User: The target is an HPt domain-containing protein from an unclassified Halobacteriovorax, possibly just one domain of it: MEFKQPNIDEDLKEIIPAFIDNTQVDFEKFQLAYGDKDVEAMKHVCHTILGTAISYGFEELDEIVRNIKNLVDEGELDKIQEQNEVFKKYIEFISTKLKY
The starting antibody Fv is: VH: QVQLVQSGAEVKKPGASVKVSCKASGYNFTRYSINWVRQAPGQGLEWMGLILPNDGSTNYAQKLQGRVTMTTDTSTSTAYMELRSLRSDDTAVYYCARGFLSFGPEYWGQGTLVTVSS VL: DIQMTQSPSSLSASVGDRVTITCKASQNIYDNLGWYQQKPGKAPKRLIYSADELDSGVPSRFSGSGSGTEFTLTISNLQPEDFATYYCQQTLLPPRTFGQGTKLEIK

Computed backbone of the complex, before any changes:
């Protein structure tokens, strides 16, 4: 799967490394919550990411996490794992191949 | 370079507790998970659990739930694993290992032998 | 819990051989599989992550393949230093279970 480079505002470049680091930790928290079937923890992690991703220019991250949140809200837990793989691959992409 | 240095070998009696330390260096301690894996003599690897130093979140293997506690001290970049109510079949080498996302741990400590004998 | 079954449990081979170790998962784990090498008295060393991604410094004679439920570690041009026990690990869901191991002996 291929991801686009995000359109990052020049004014935000200095905080992007911290955002990436925090998003990596949030992915780990989501995976643990998902394994425990902890719906409230899953919702909390999604909410945290959705609060900042689009404003930092990460449109694909926002789309991925919004899809996951919708599945959580609908109780479609068996469908979440495929989106978790997309989420993992996106985090790997921004951690290793991001250009800004 | 990344290093994980564990505390020394321990000999314990059944019913006691053990606490193994794992001091991390060479990286940002709060950005990565710490996994604990044990290996009984002549046996394979058994995943025990992990801790996220960022906020202390843990996940334990079900067979150990209630007997294991994993903690961290971010000021010293040290992870701890405590196993209580020890039994002879808890005799093993205990490893800490740094993980990243769901890629499995790349960097491992040297291992700590815990011997439980009556 | 996701069960990881390795085969064979042990094998012997000669220097220069091509050997294959198989790992089967009890459910779809996508590419969330690692391969580890462990020599006697030492901690495991990760060779491969994400099923087919070689770690830095690992010789290119090691390769991984597979996705879903069936995975393969291949060692081409086997060298004397490749004597070890090899483990697979699924990392999709806790508990992040290991296979039981494959002991590779060099003749």
């Amino acid at each position: 799967m291929e991801f686009k480079q995000p359109n990052i505002d020049e004014d935000l470049k200095e905080i992007i490394p911290a955002f990436i680091d925090n998003t990596q930790v949030d992915f780990e928290k989501f995976q643990l919550a998902y394994g425990d079937k902890d719906v409230e923890a899953m919702k909390h992690v999604c909410h945290t990411i959705l609060g900042t991703a689009i404003s930092y220019g990460f449109e694909e991250l926002d789309e991925i996490v919004r899809n996951i949140k919708n599945l959580v809200d609908e109780g479609e837990l068996d469908k979440i794992q495929e989106q978790n793989e997309v989420f993992k691959k996106y985090i790997e992409f921004i951690s290793t191949k991001l250009k800004y | 370079q990344v290093q994980l240095v564990q505390s020394g070998a321990e000999v314990k009696k059944p019913g006691a507790s053990v606490k193994v330390s794992c001091k991390a260096s060479g990286y940002n301690f709060t950005r990565y998970s710490i996994n604990w894996v044990r290996q009984a003599p002549g046996q394979g690897l058994e995943w025990m659990g992990l801790i996220l130093p960022n906020d202390g979140s843990t996940n334990y293997a079900q067979k150990l739930q209630g007997r294991v506690t994993m903690t961290t001290d971010t000021s010293t970049s040290t992870a701890y694993m405590e196993l209580r109510s020890l039994r002879s079949d808890d005799t093993a080498v205990y490893y800490c290992a740094r993980g990243f996302l769901s890629f499995g741990p790349e960097y491992w400590g040297q291992g700590t032998l815990v011997t439980v004998s009556s | 819990d996701i069960q990881m079954t390795q085969s064979p449990s042990s094998l012997s081979a000669s220097v220069g051989d091509r050997v294959t170790i198989t790992c089967k998962a009890s459910q779809n784990i996508y590419d969330n599989l690692g391969w580890y090498q462990q020599k006697p008295g030492k901690a495991p060393k990760r060779l491969i992550y994400s099923a087919d991604e070689l770690d830095s410094g690992v010789p290119s004679r090691f390769s991984g393949s597979g996705s879903g439920t069936e995975f393969t570690l291949t060692i081409s041009n086997l060298q004397p230093e490749d004597f070890a026990t090899y483990y697979c690990q699924q990392t999709l869901l806790p508990p992040r279970t290991f296979g039981q191991g494959t002991k590779l002996e060099i003749k």
Where do they meet?

Expert: On a helical, largely acidic surface spanning target D21 to D36 and Q81 to E92, numbering each chain sequentially. The heavy-chain loops mainly cover the first stretch and the light-chain loops the second. All structures and binding effects here are computed predictions, not measurements.

User: With the starting design as the reference, what does heavy-chain F103A do?

Expert: It is predicted to leave the stability of the complex about the same. In CDR-H3, F103 rests against target K88 and E92, whereas alanine makes no lasting contact. The ring seems dispensable here, but without a gain the mutation is not kept.

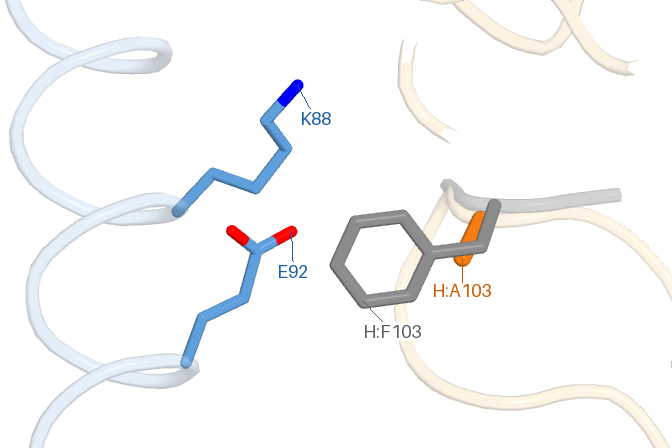
Heavy-chain F103A beside target K88 and E92, with the old side chain gray, the new one orange and target residues blue. Throughout, dashed lines are the polar contacts of just the one model drawn; only those that persist from model to model count as bonds in the text.

User: And heavy-chain S57Y?

Expert: Predicted stability hardly moves. This CDR-H2 serine has no regular partner, while tyrosine reaches target L32. Covering a leucine can be favorable, but it brings no evident benefit here, so the reference stays.

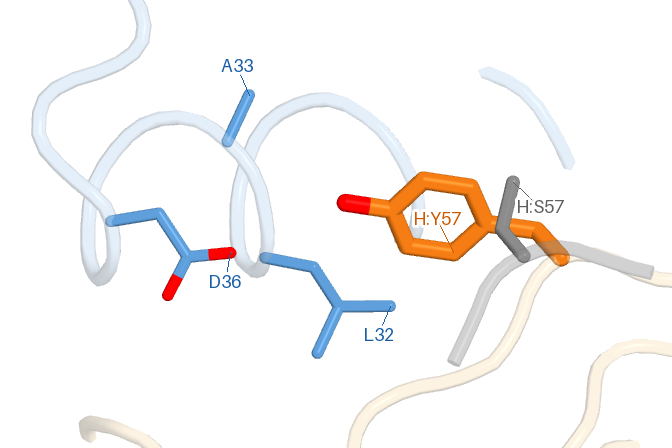
Heavy-chain S57Y with target L32, A33 and D36.

User: What about light-chain L92Y?

Expert: This candidate is predicted to destabilize the complex greatly and is dropped. L92, in CDR-L3, lies against target Q81. The larger tyrosine may not fit there, though that is an inference, since the candidate cannot be placed reliably on the target.

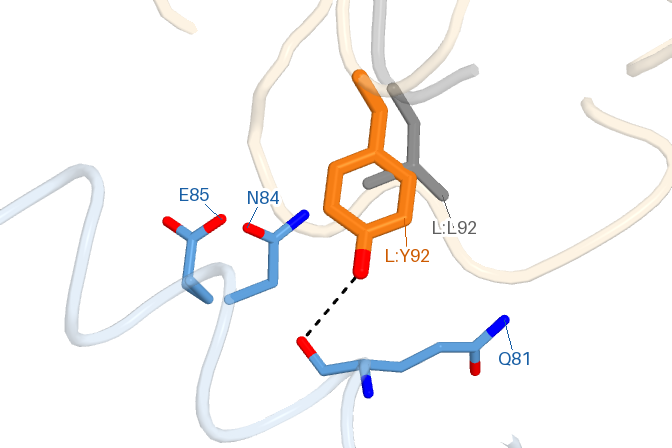
Light-chain L92Y with target Q81, N84 and E85.

User: How does heavy-chain R31N fare?

Expert: It is predicted to be roughly neutral, leaving the reference unchanged. The CDR-H1 arginine forms a salt bridge with target D21. Asparagine stays against D21 and hydrogen-bonds to it, which may make up for the lost charge pairing.

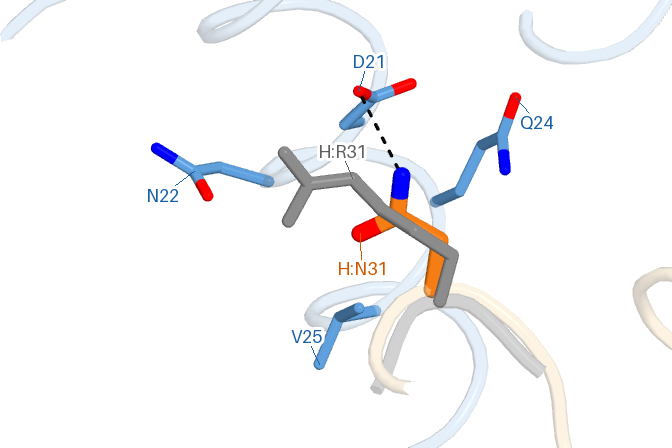
Heavy-chain R31N with target D21, N22, Q24 and V25.

User: What happens with heavy-chain L52D?

Expert: Strong destabilization is predicted, so leucine stays. This CDR-H2 residue sits against target E28, and with aspartate no dependable binding arrangement emerges. Plausibly, the mutation both removes nonpolar packing and puts a negative charge beside the glutamate.

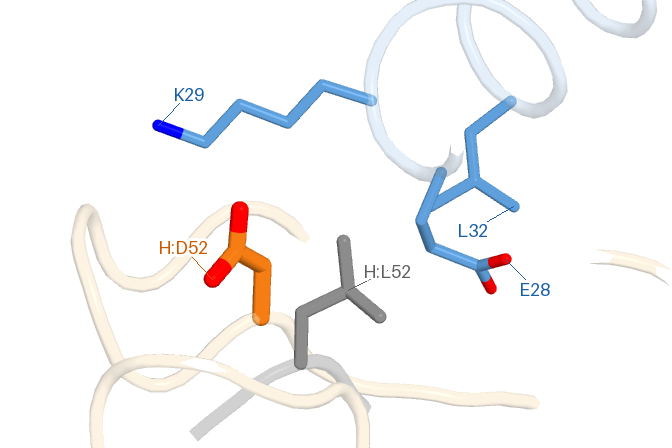
Heavy-chain L52D with target E28, K29 and L32.

User: And heavy-chain D55S together with heavy-chain S57G?

Expert: The pair is predicted to destabilize the complex and is set aside. In CDR-H2, D55 forms a salt bridge with target K29, while serine only grazes target V25. Position 57 has no stable contact either way. Heavy-chain L50 also loses target L32, and light-chain L93 loses target Y34. The missing salt bridge or a more flexible loop could be responsible, but neither mutation is isolated.

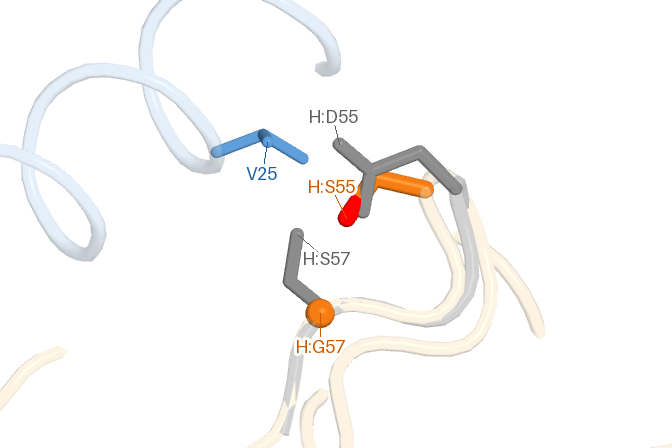
Heavy-chain D55S and S57G with target V25, the old binder superimposed on the new pose.

User: What of heavy-chain L52D combined with light-chain Y30I?

Expert: Together they are predicted to destabilize the complex severely, and neither is kept. In the reference, L52 meets target E28, and Y30 in CDR-L1 covers target Q81 and E85. The candidate's placement is too uncertain to describe new contacts. Since L52D alone is already very damaging, this says little about Y30I.

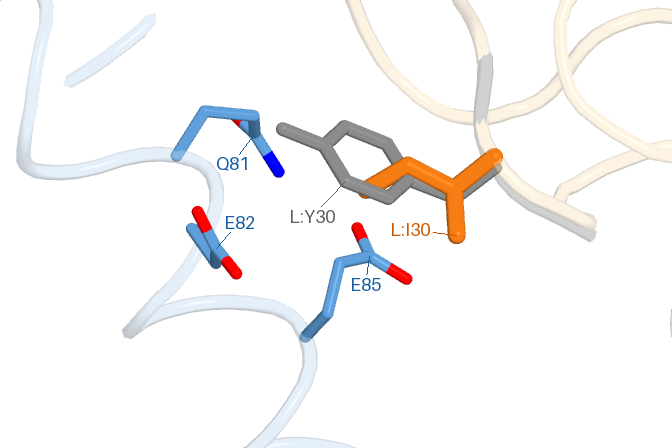
Light-chain Y30I with target Q81, E82 and E85, the candidate overlaid on the earlier design's pose.

User: How about heavy-chain L101F with light-chain P94L?

Expert: This candidate is predicted to stabilize the complex, and both mutations enter the reference. In CDR-H3, L101 contacts target Q24, F27 and I91. Phenylalanine keeps the backbone hydrogen bond to target E28 but lies along E28, Q31 and L32. Heavy-chain F100 gains packing against target E28 and I91, and heavy-chain S102 against target K88, while light-chain L93 leaves target Y34.

Light-chain position 94, in CDR-L3, only brushes target L32 before and after. A resettled CDR-H3 is thus a plausible explanation, although this comparison cannot divide the credit.

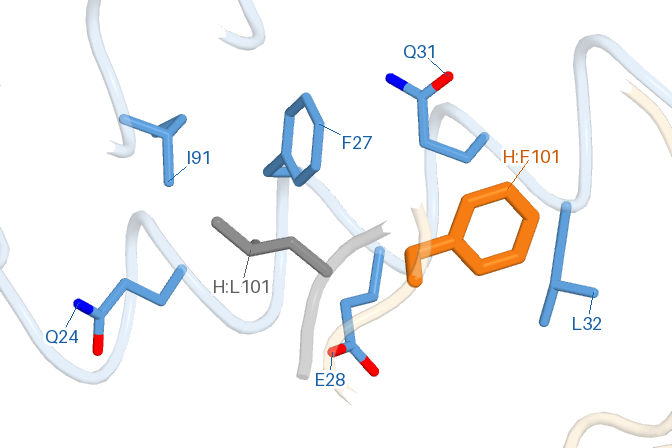
Heavy-chain L101F with target Q24, F27, E28, Q31, L32 and I91.

User: On that reference, what does light-chain L92G do?

Expert: Essentially no change in stability is predicted, and leucine is retained. L92 now only skims target Q81 and E85, and glycine skims Q81. Taken with the tyrosine result, this suggests that the position tolerates losing bulk better than gaining it.

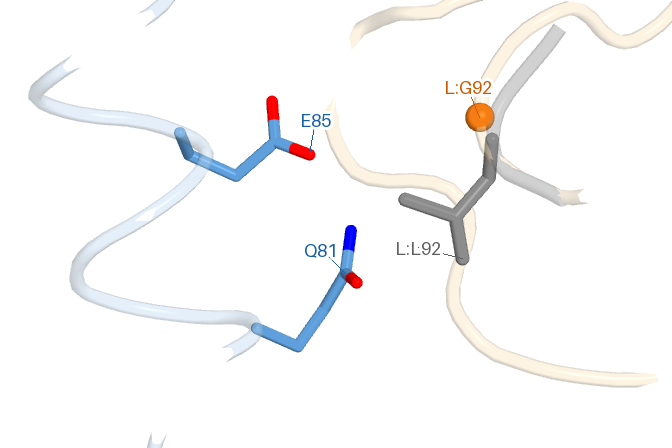
Light-chain L92G with target Q81 and E85.

User: And light-chain L93A?

Expert: The complex is predicted to be about as stable as before, so the reference holds. Neither residue at this CDR-L3 position consistently reaches the target. Heavy-chain L52 loses its packing against target K29, and light-chain N32 against target K88, at no apparent cost.

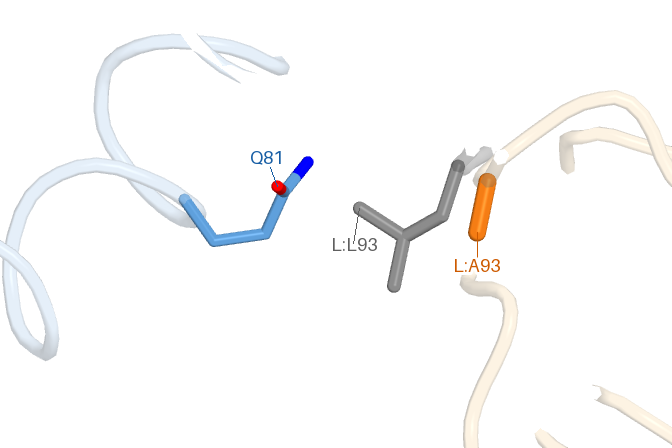
Light-chain L93A with target Q81.

User: What comes of heavy-chain L52Y plus light-chain L93N?

Expert: They are predicted to destabilize the complex sharply and are discarded. In the reference, L52 nestles among target E28, K29 and L32, while L93 has no settled contact. The candidate has no trustworthy pose. Crowding by tyrosine seems the likelier cause, since position 93 accepts alanine, but an effect of the asparagine cannot be excluded.

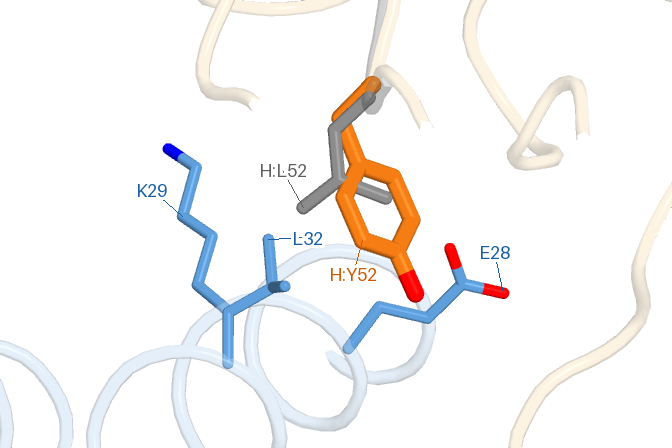
Heavy-chain L52Y with target E28, K29 and L32, the candidate overlaid on the earlier design's pose.

User: What about heavy-chain F100Q?

Expert: It is predicted to stabilize the complex and becomes the reference. The CDR-H3 phenylalanine presses against target Q24, E28 and I91, which glutamine touches only lightly, and heavy-chain F101 stops packing against E28. These reduced contacts do not explain the gain. Perhaps an amide suits the polar surroundings of Q24 and E28 better than a ring does.

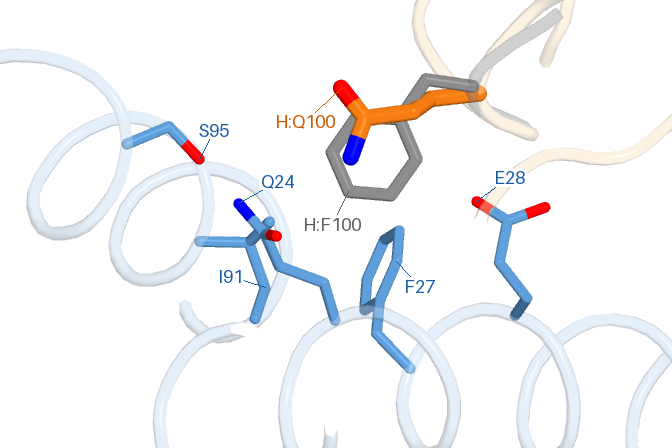
Heavy-chain F100Q with target Q24, F27, E28, I91 and S95.

User: And heavy-chain S33N?

Expert: Stabilization is predicted, so this mutation joins the reference. The CDR-H1 serine scarcely reaches target E28, whereas asparagine hydrogen-bonds to it. The longer side chain probably brings a donor within range of the glutamate.

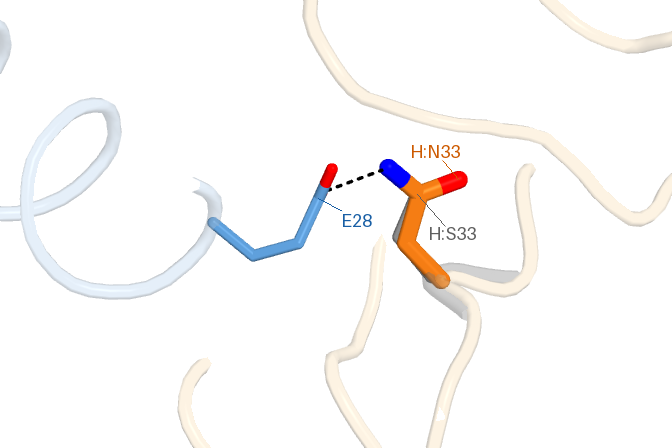
Heavy-chain S33N with target E28.

User: How does heavy-chain R31K compare?

Expert: It is predicted neither to stabilize nor to destabilize the complex appreciably, and arginine stays. R31 lies against target D21 and V25, forming a salt bridge with D21. Lysine keeps that bridge, gives up V25 and hydrogen-bonds to target Q24, while light-chain Y30 loses target E82. As with asparagine, preserving a polar link to D21 may be enough.

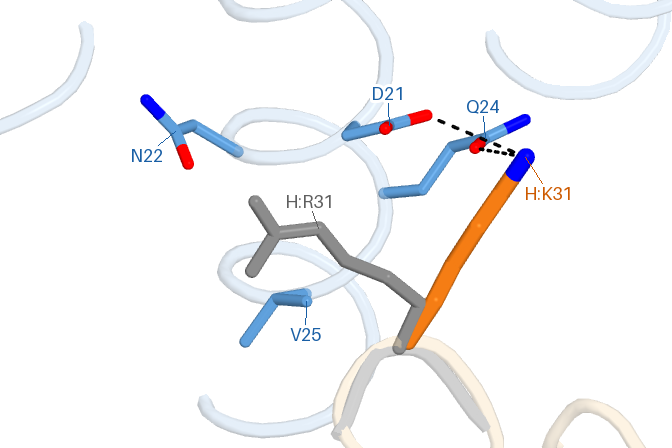
Heavy-chain R31K with target D21, N22, Q24 and V25.

User: What does heavy-chain F101L do?

Expert: Restoring leucine is predicted to destabilize the complex, so F101 remains. Both residues make the backbone hydrogen bond to target E28 and contact target Q31. Leucine even adds packing against target E28 and L32, so the contacts do not account for the loss. Still, this single mutation supports a preference for phenylalanine in the present background.

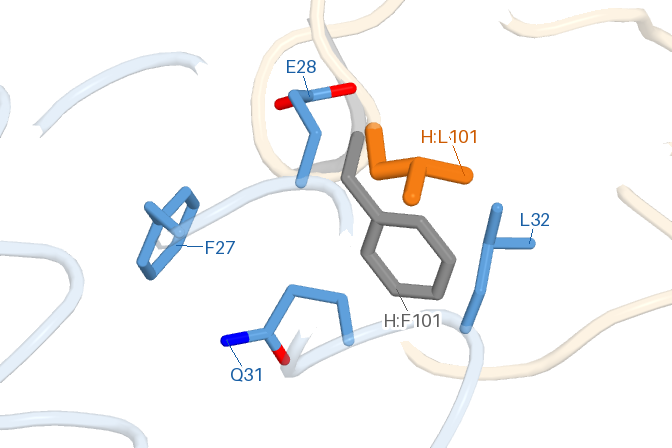
Heavy-chain F101L with target F27, E28, Q31 and L32.

User: Which design comes out best overall?

Expert: The one carrying heavy-chain S33N, F100Q and L101F with light-chain P94L, whose complex is predicted to be far more stable than the starting one: VH: QVQLVQSGAEVKKPGASVKVSCKASGYNFTRYNINWVRQAPGQGLEWMGLILPNDGSTNYAQKLQGRVTMTTDTSTSTAYMELRSLRSDDTAVYYCARGQFSFGPEYWGQGTLVTVSS VL: DIQMTQSPSSLSASVGDRVTITCKASQNIYDNLGWYQQKPGKAPKRLIYSADELDSGVPSRFSGSGSGTEFTLTISNLQPEDFATYYCQQTLLLPRTFGQGTKLEIK

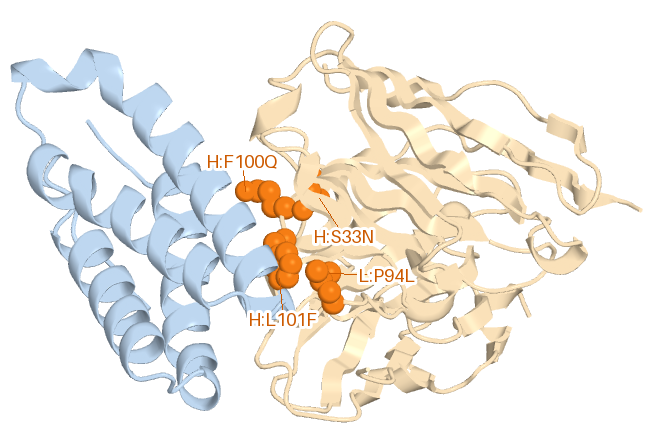
The whole final complex, with the target pale blue, the binder pale orange and side chains that differ from the start as orange spheres.

User: What does this target want from a binder?

Expert: The predictions favor an interface built around target E28. On the heavy chain, that means asparagine at 33 to hydrogen-bond to it, glutamine over phenylalanine at 100, and phenylalanine at 101, with its backbone bonded to E28 and packing against target Q31. They also favor leucine at heavy-chain 52, against target E28 and L32, and tentatively aspartate at heavy-chain 55, beside target K29. Heavy-chain 31 can meet target D21 with arginine, lysine or asparagine.

Across the site, light-chain Y30 covers target Q81, E82 and E85, light-chain D31 pairs with target K88 and K89, and light-chain N32 hydrogen-bonds to target E85 and K88, though no candidate isolates their contributions.

The predictions argue against aspartate at heavy-chain 52, tyrosine at light-chain 92 and probably at heavy-chain 52, and trimming heavy-chain 55 and 57 together. Overall, they favor well-placed polar partners and side chains of fitting size over simply adding contact.